The binder covers a largely helical surface of its target, the 4-vinyl reductase 4VR domain-containing protein from a Candidatus Helarchaeota archaeon. This surface has a hydrophobic floor and a charged rim. The 72-residue minibinder lays helix 1 along the floor, with helices 2 and 3 adding flanking contacts.

Target sequence: MEIFTGELPFIELKREDMLKVKWSRSILPIIYGYIMPMIKEKWGTEKGIVKLKEFGHRVMEDLLLYWTPKGNTIKKILQDTYKTHFFIKLHKIKEFKKETPRKWLVYDDNCILCWEGVEETEIHYCIALGGAIEFLLNSLNQSGYKNIPKVVVNTIASKARGDKLCTHEIIEVI

Starting binder sequence: FFESTKEILLELIPFFKQLVNLFRDDGESKEELKKIVDTLYKKAKKEFKKDKNISKILDYIREYFFQTIESN

Structure prediction before any mutation:
Amino acid sequence: MEIFTGELPFIELKREDMLKVKWSRSILPIIYGYIMPMIKEKWGTEKGIVKLKEFGHRVMEDLLLYWTPKGNTIKKILQDTYKTHFFIKLHKIKEFKKETPRKWLVYDDNCILCWEGVEETEIHYCIALGGAIEFLLNSLNQSGYKNIPKVVVNTIASKARGDKLCTHEIIEVI
Amino acid sequence: FFESTKEILLELIPFFKQLVNLFRDDGESKEELKKIVDTLYKKAKKEFKKDKNISKILDYIREYFFQTIESN
Repeated sequence: MEIFTGELPFIELKREDMLKVKWSRSILPIIYGYIMPMIKEKWGTEKGIVKLKEFGHRVMEDLLLYWTPKGNTIKKILQDTYKTHFFIKLHKIKEFKKETPRKWLVYDDNCILCWEGVEETEIHYCIALGGAIEFLLNSLNQSGYKNIPKVVVNTIASKARGDKLCTHEIIEVI
Repeated sequence: FFESTKEILLELIPFFKQLVNLFRDDGESKEELKKIVDTLYKKAKKEFKKDKNISKILDYIREYFFQTIESN
């Protein structure tokens, strides 16, 4: 049962304010900036990584109740997902067609979660985004998408840890 | 306006909801869950203090989760 089931409140918003909120990438990183430390404090580094990934799974599960990505390949699906929810044009996804298991690398140079001024030395800050990607792709595989295999997603680089790009590694499960 | 409010709520609700669910699944009490919501609320409210519309959305979210937690 969804927790949020009531009618949405009537809130009178100015058009200008709505565009600012809708296109502003400040609200999600600010909220996540407090969530991530709460999870790390509660469960520590090792369990916190697992819980952050699970958090990402659960957030994407909610988003999929009201939205389905366009596209039929990992690249197109992720491009639509990033544009829709993060307001980012995702430019660079590498596919390693010759490898077994199949592999993709998602490079994000404008990550909504690893905003400027965040430094984390033990945990890749954007693991929750990697979890969201993992849940999305596995949900589409389970729904019968022919070009989307069952996958594991690992966050292997993040700007918050000093890397040039946030990088998510997608590996097919055989 | 109603469509934009719905979009804002749909973007924010999953973050609050799934944080609460993670802690609830670990056995946190109702009072601890309310404290988690209140912590996020206060921090977000501070950051968006000058934005009356976001402030009202945050007030709604806090009240909604307080009622939901208390009722469960």

All structures and binding changes here come from a computational model that assesses predicted interfaces; none is measured. Each candidate makes swaps in the parent sequence, meaning the best design so far, and is compared with it.

## Candidate 1: F1→M and E11→D

At the binder's tip, F1 rests on target L13, K14 and M18, while E11 in helix 1 grazes target L28 and H85. Here is the call for the pair: predicted binding is flat. The new methionine only brushes target L13, and the aspartate hydrogen-bonds to target S24. Either the aromatic tip matters little or the effects cancel. Neither swap is kept.

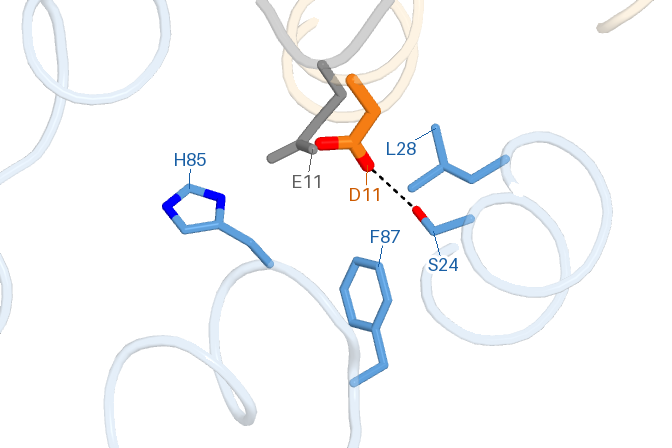
E11→D, with the old side chain gray, the new one orange, and target S24, L28, H85 and F87 blue. These views use one predicted model apiece and draw its polar contacts as dashes; a bond that most other predictions lack is treated as absent in the text.

## Candidate 2: L9→K

Binder L9, in helix 1, lies against target loop residues L8 and P9. I'd call L9→K neutral for predicted binding. Lysine just reaches target L8, and the binder shifts. The leucine's packing appears dispensable, but the parent sequence stays.

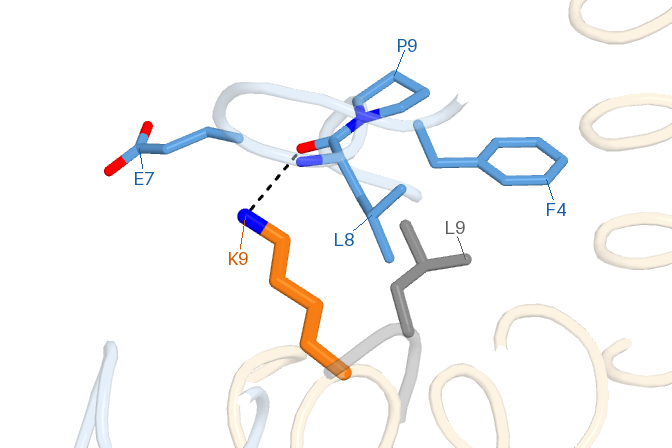
L9→K beside target F4, E7, L8 and P9.

## Candidate 3: K6→Y and K56→V

Binder K6 in helix 1 skims target L8, and binder K56 in helix 3 skims target I11. Per the model, binding after these swaps moves neither up nor down. Neither replacement holds a steady contact, which suggests that both positions are peripheral here. The lysines stay.

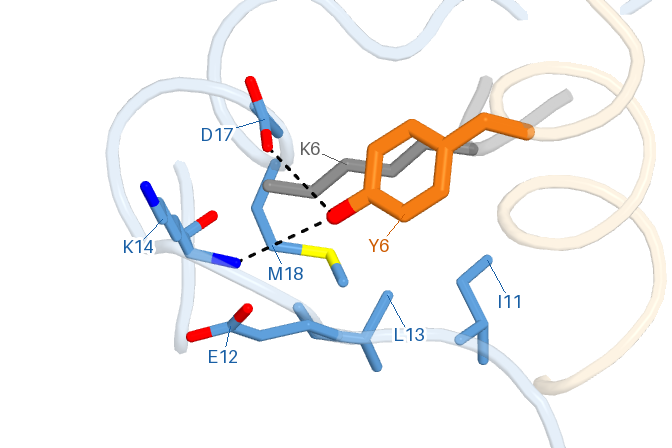
K6→Y near target L13, K14, D17 and M18, with the old binder laid onto the new pose.

## Candidate 4: L22→F and K56→I

Binder L22, in helix 1, nestles against target I39, E54 and F55; binder K56 has only its light touch on target I11. Scoring the pair predicts far poorer binding, and it is dropped.

Phenylalanine additionally reaches target W43, K51 and R58, but neighboring binder L19 loses target I39. The ring may be too bulky, although the swap at 56 could share the blame. Touching more residues need not mean fitting better.

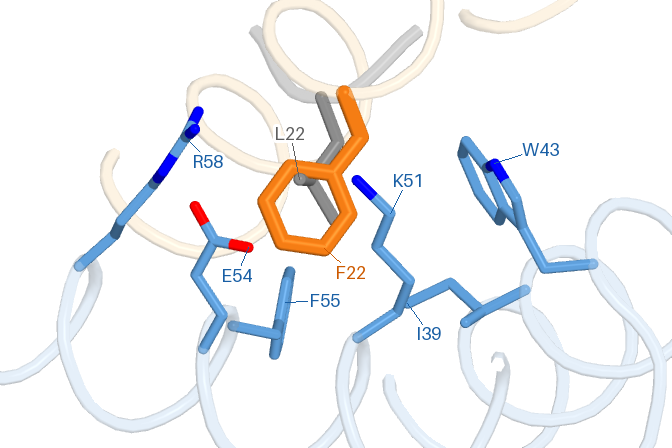
L22→F among target I39, W43, K51, E54, F55 and R58.

## Candidate 5: L40→Q and F48→Y

In helix 2, binder L40 covers target Y34, I35 and M38, and binder F48 covers target I27 and I30. These swaps make for a worse predicted binder. The pose shifts, glutamine loses target I35, and tyrosine leaves both isoleucines, merely grazing target W115. Both swaps bring polar groups to a greasy surface, a plausible cost, and neither is kept.

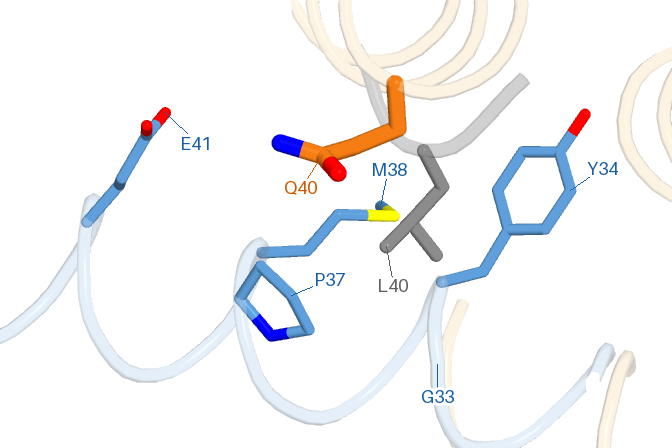
L40→Q near target Y34, P37 and M38, with the old binder laid onto the new pose.

## Candidate 6: L9→K and Q18→E

Binder L9 contacts target L8 and P9. Further along helix 1, Q18 lies on target F55, R58 and V59 and hydrogen-bonds to target D62. Given both swaps, modelled binding stays level.

Lysine now hydrogen-bonds to the target backbone at P9 and F10. Glutamate forms a salt bridge with target R58 but sits near the target's acidic E2 and D62, so repulsion may offset attraction. The parent sequence stands.

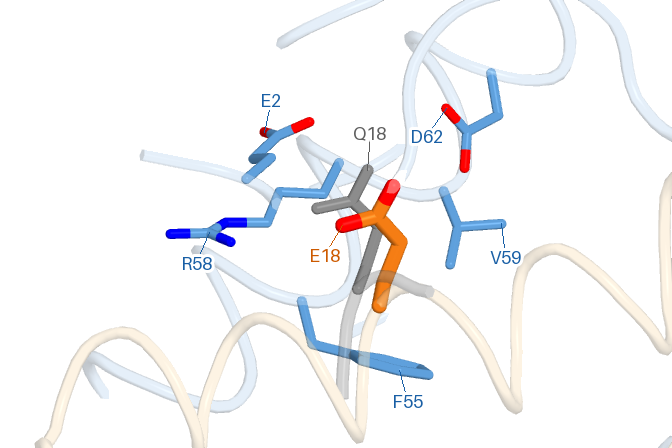
Q18→E with target E2, F55, R58, V59 and D62.

## Candidate 7: R24→W

Binder R24, late in helix 1, has no consistent target partner. The call for R24→W is that computed binding is flat. Tryptophan settles on target M1 and I3, but packing against a chain end, often a mobile region, may be worth little. Arginine stays.

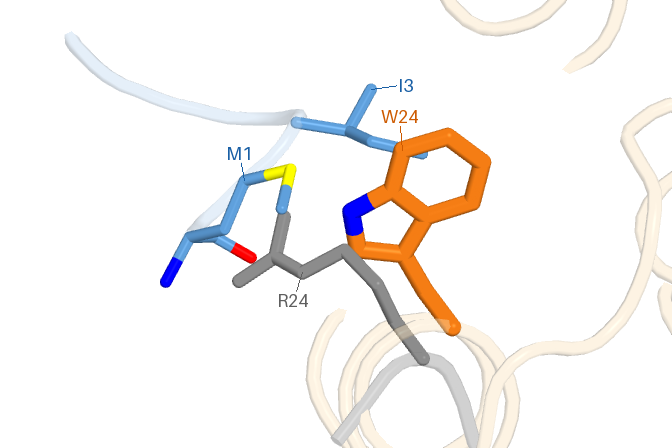
R24→W beside target M1 and I3.

## Candidate 8: P14→A and K17→M

In helix 1, binder P14 touches target D62, while binder K17 forms salt bridges with target E2 and D62 and leans on target I3. I'd call this pair a predicted loser for binding. The binder moves, leaving alanine with a faint touch on target F4 and methionine with no stable partner. Lost charge pairing is a likely cause, though the swaps are not separated. Both are discarded.

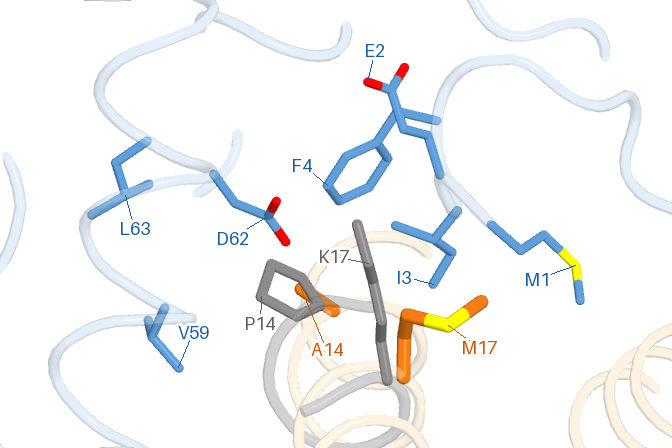
P14→A and K17→M near target E2, I3, F4 and D62.

## Candidate 9: E11→M

Binder E11 makes only glancing contact with target L28 and H85. Per the model, binding after E11→M moves upward relative to the parent sequence.

Methionine packs against target W23, S24 and I27, and the binder repositions so that its K6 forms a salt bridge with target D17. A flexible, nonpolar chain probably suits this mostly hydrophobic patch better than glutamate or aspartate does. E11→M joins the parent sequence.

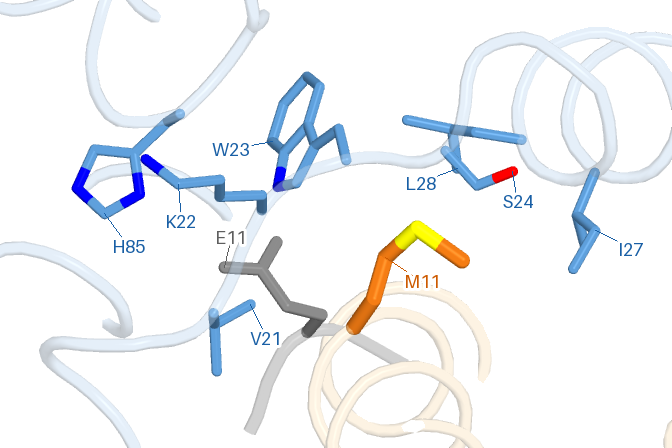
E11→M with target W23, S24, I27, L28 and H85.

## Candidate 10: M11→L and L12→I

Binder M11 now meets target W23, S24 and I27, and its helix 1 neighbor L12 meets target I27 and I31. Scoring these swaps suggests poorer modelled binding, so neither is kept.

In a shifted pose, leucine turns to target L28, L63 and H85, isoleucine retains the old partners, and the bridge from binder K6 to target D17 disappears. Hydrophobicity alone seems insufficient; side-chain shape at either position may matter.

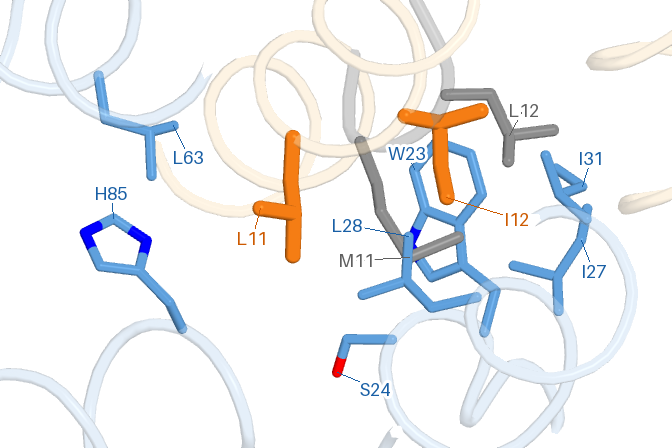
M11→L and L12→I among target W23, I27, L28, I31, L63 and H85.

## Candidate 11: D25→T

Binder D25, near the end of helix 1, forms a salt bridge with target R58 while lying close to the like-charged target E54. D25→T makes for a worse binder in the prediction. Threonine finds no lasting contact, and the pose changes. The bridge apparently outweighs the nearby repulsion, and aspartate stays.

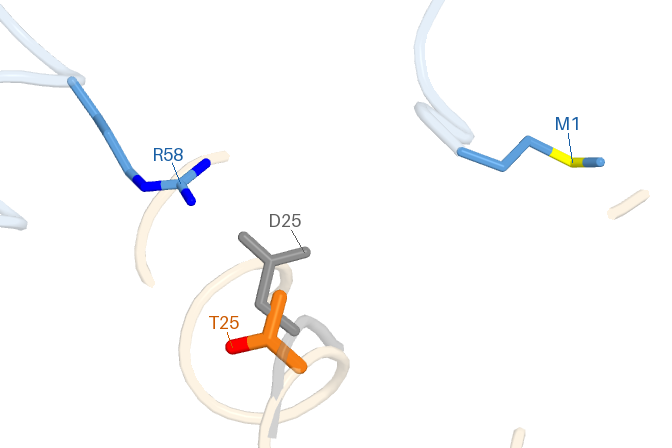
D25→T with target M1 and R58.

## Candidate 12: L22→E and F48→M

In the current parent sequence, L22 sits among target I39, W43, K51 and E54, and F48 spans target I27 and I30. Given these swaps, predicted binding drops sharply.

The binder shifts. Glutamate pairs with target K51 but loses target I39, while methionine holds only target I27. Placing a charge in a partly hydrophobic pocket probably costs more than a salt bridge repays, though the swap at 48 may contribute. Neither is carried forward.

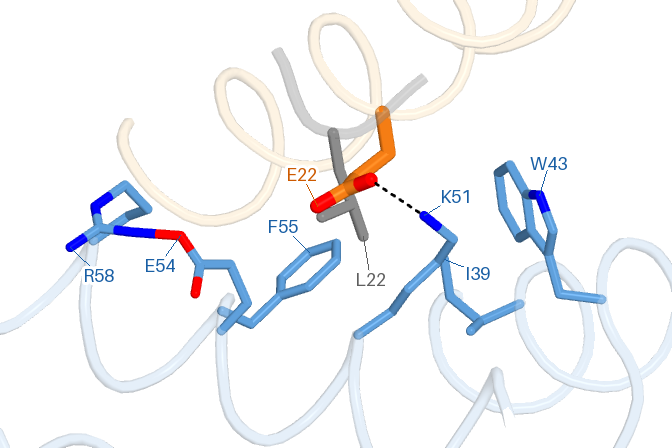
L22→E among target I39, W43, K51 and E54.

## Candidate 13: P14→I and L19→I

In helix 1, binder P14 now only skims target V59 and D62, while binder L19 contacts target I35, M38 and I39. Here is the call: predicted binding is up.

Binder I14 packs against target V59, D62 and L63, and binder I19 retains target I35 and I39. As the pose adjusts, binder E7 gains a hydrogen bond to target H85. Replacing proline plausibly fills space and regularizes the helix, but the gain belongs to the pair. Both swaps enter the parent sequence.

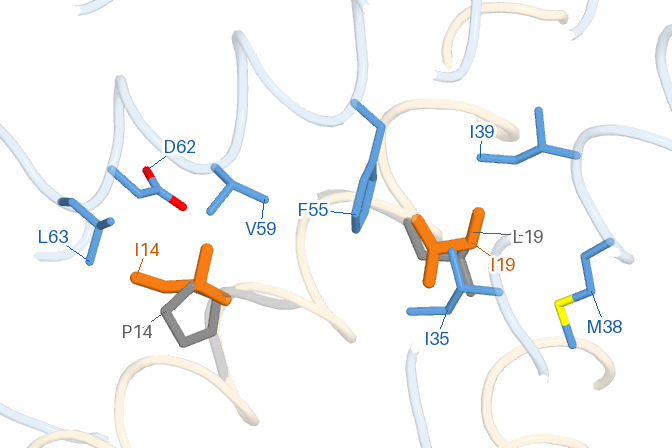
P14→I and L19→I against target I35, M38, I39, V59, D62 and L63.

## Candidate 14: F48→L

Binder F48 still rests on target I27 and I30. I'd call F48→L neutral for computed binding. Leucine keeps target I27 alone, and contacts appear elsewhere, including binder L9 with target F10. A smaller hydrophobic side chain seems adequate, though phenylalanine is retained.

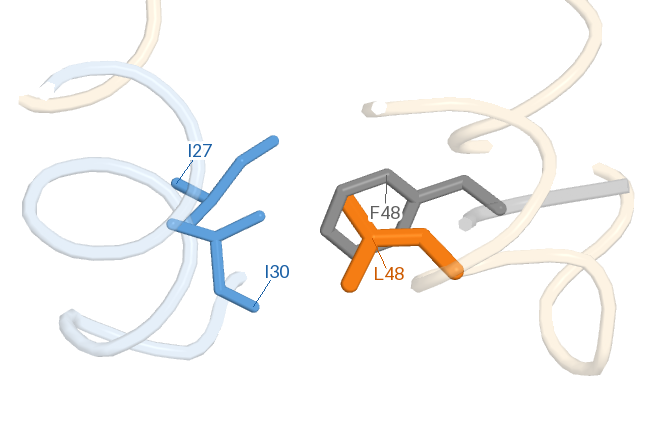
F48→L beside target I27 and I30.

## Candidate 15: Q18→E

Binder Q18 still lies on target F55, R58 and V59, with its hydrogen bond to target D62. Per the model, this swap on its own moves binding neither up nor down. Glutamate keeps the packing and bridges to target R58, but gives up the hydrogen bond and faces like charges at target E2 and D62. The trade again looks even, and glutamine stays.

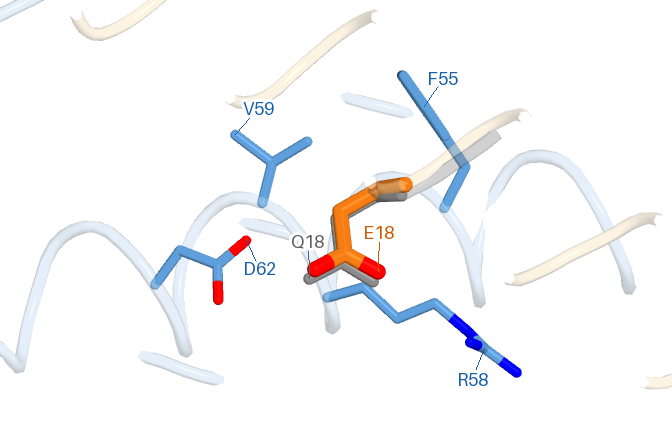
Q18→E with target F55, R58, V59 and D62.

## What the target wants

The best design overall carries E11→M, P14→I and L19→I, and is predicted to bind better than the starting design.

Final binder sequence: FFESTKEILLMLIIFFKQIVNLFRDDGESKEELKKIVDTLYKKAKKEFKKDKNISKILDYIREYFFQTIESN

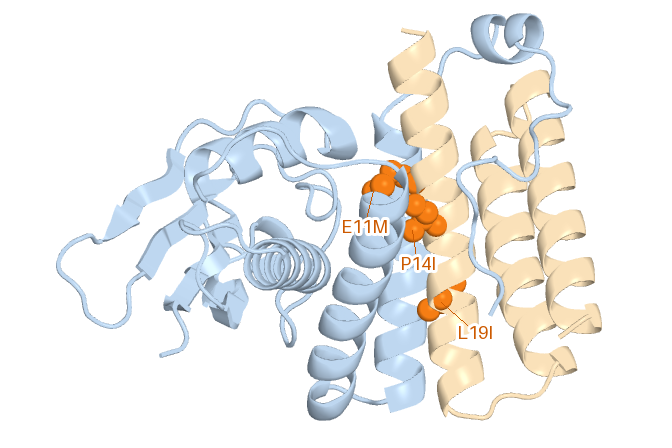
The final complex, with the target pale blue, the binder pale orange, and side chains that differ from the start as orange spheres.

The predictions favor a hydrophobic stripe along binder helix 1. They prefer methionine to an acid at 11, where it finally lies on target L28 and L63, along with the isoleucine pair at 14 and 19 and leucine at 22. Binder F15 and F23 extend this stripe but are never varied. On helix 2, nonpolar residues look best at 40 and 48, with phenylalanine or leucine serving at 48.

At the rim, the predictions favor complementary charges: binder D25 against target R58 and, less certainly, binder K17 against target D62. Position 18 accepts glutamine or glutamate, and the swaps tried at 1, 6, 9, 24 and 56 bring no predicted gain.

Above all, the predictions argue against an aromatic ring or an acid at 22, and also against polar groups on helix 2's contact face and the M11→L, L12→I combination. Those warnings rest on paired swaps, whereas the predicted cost of replacing D25 is seen in isolation.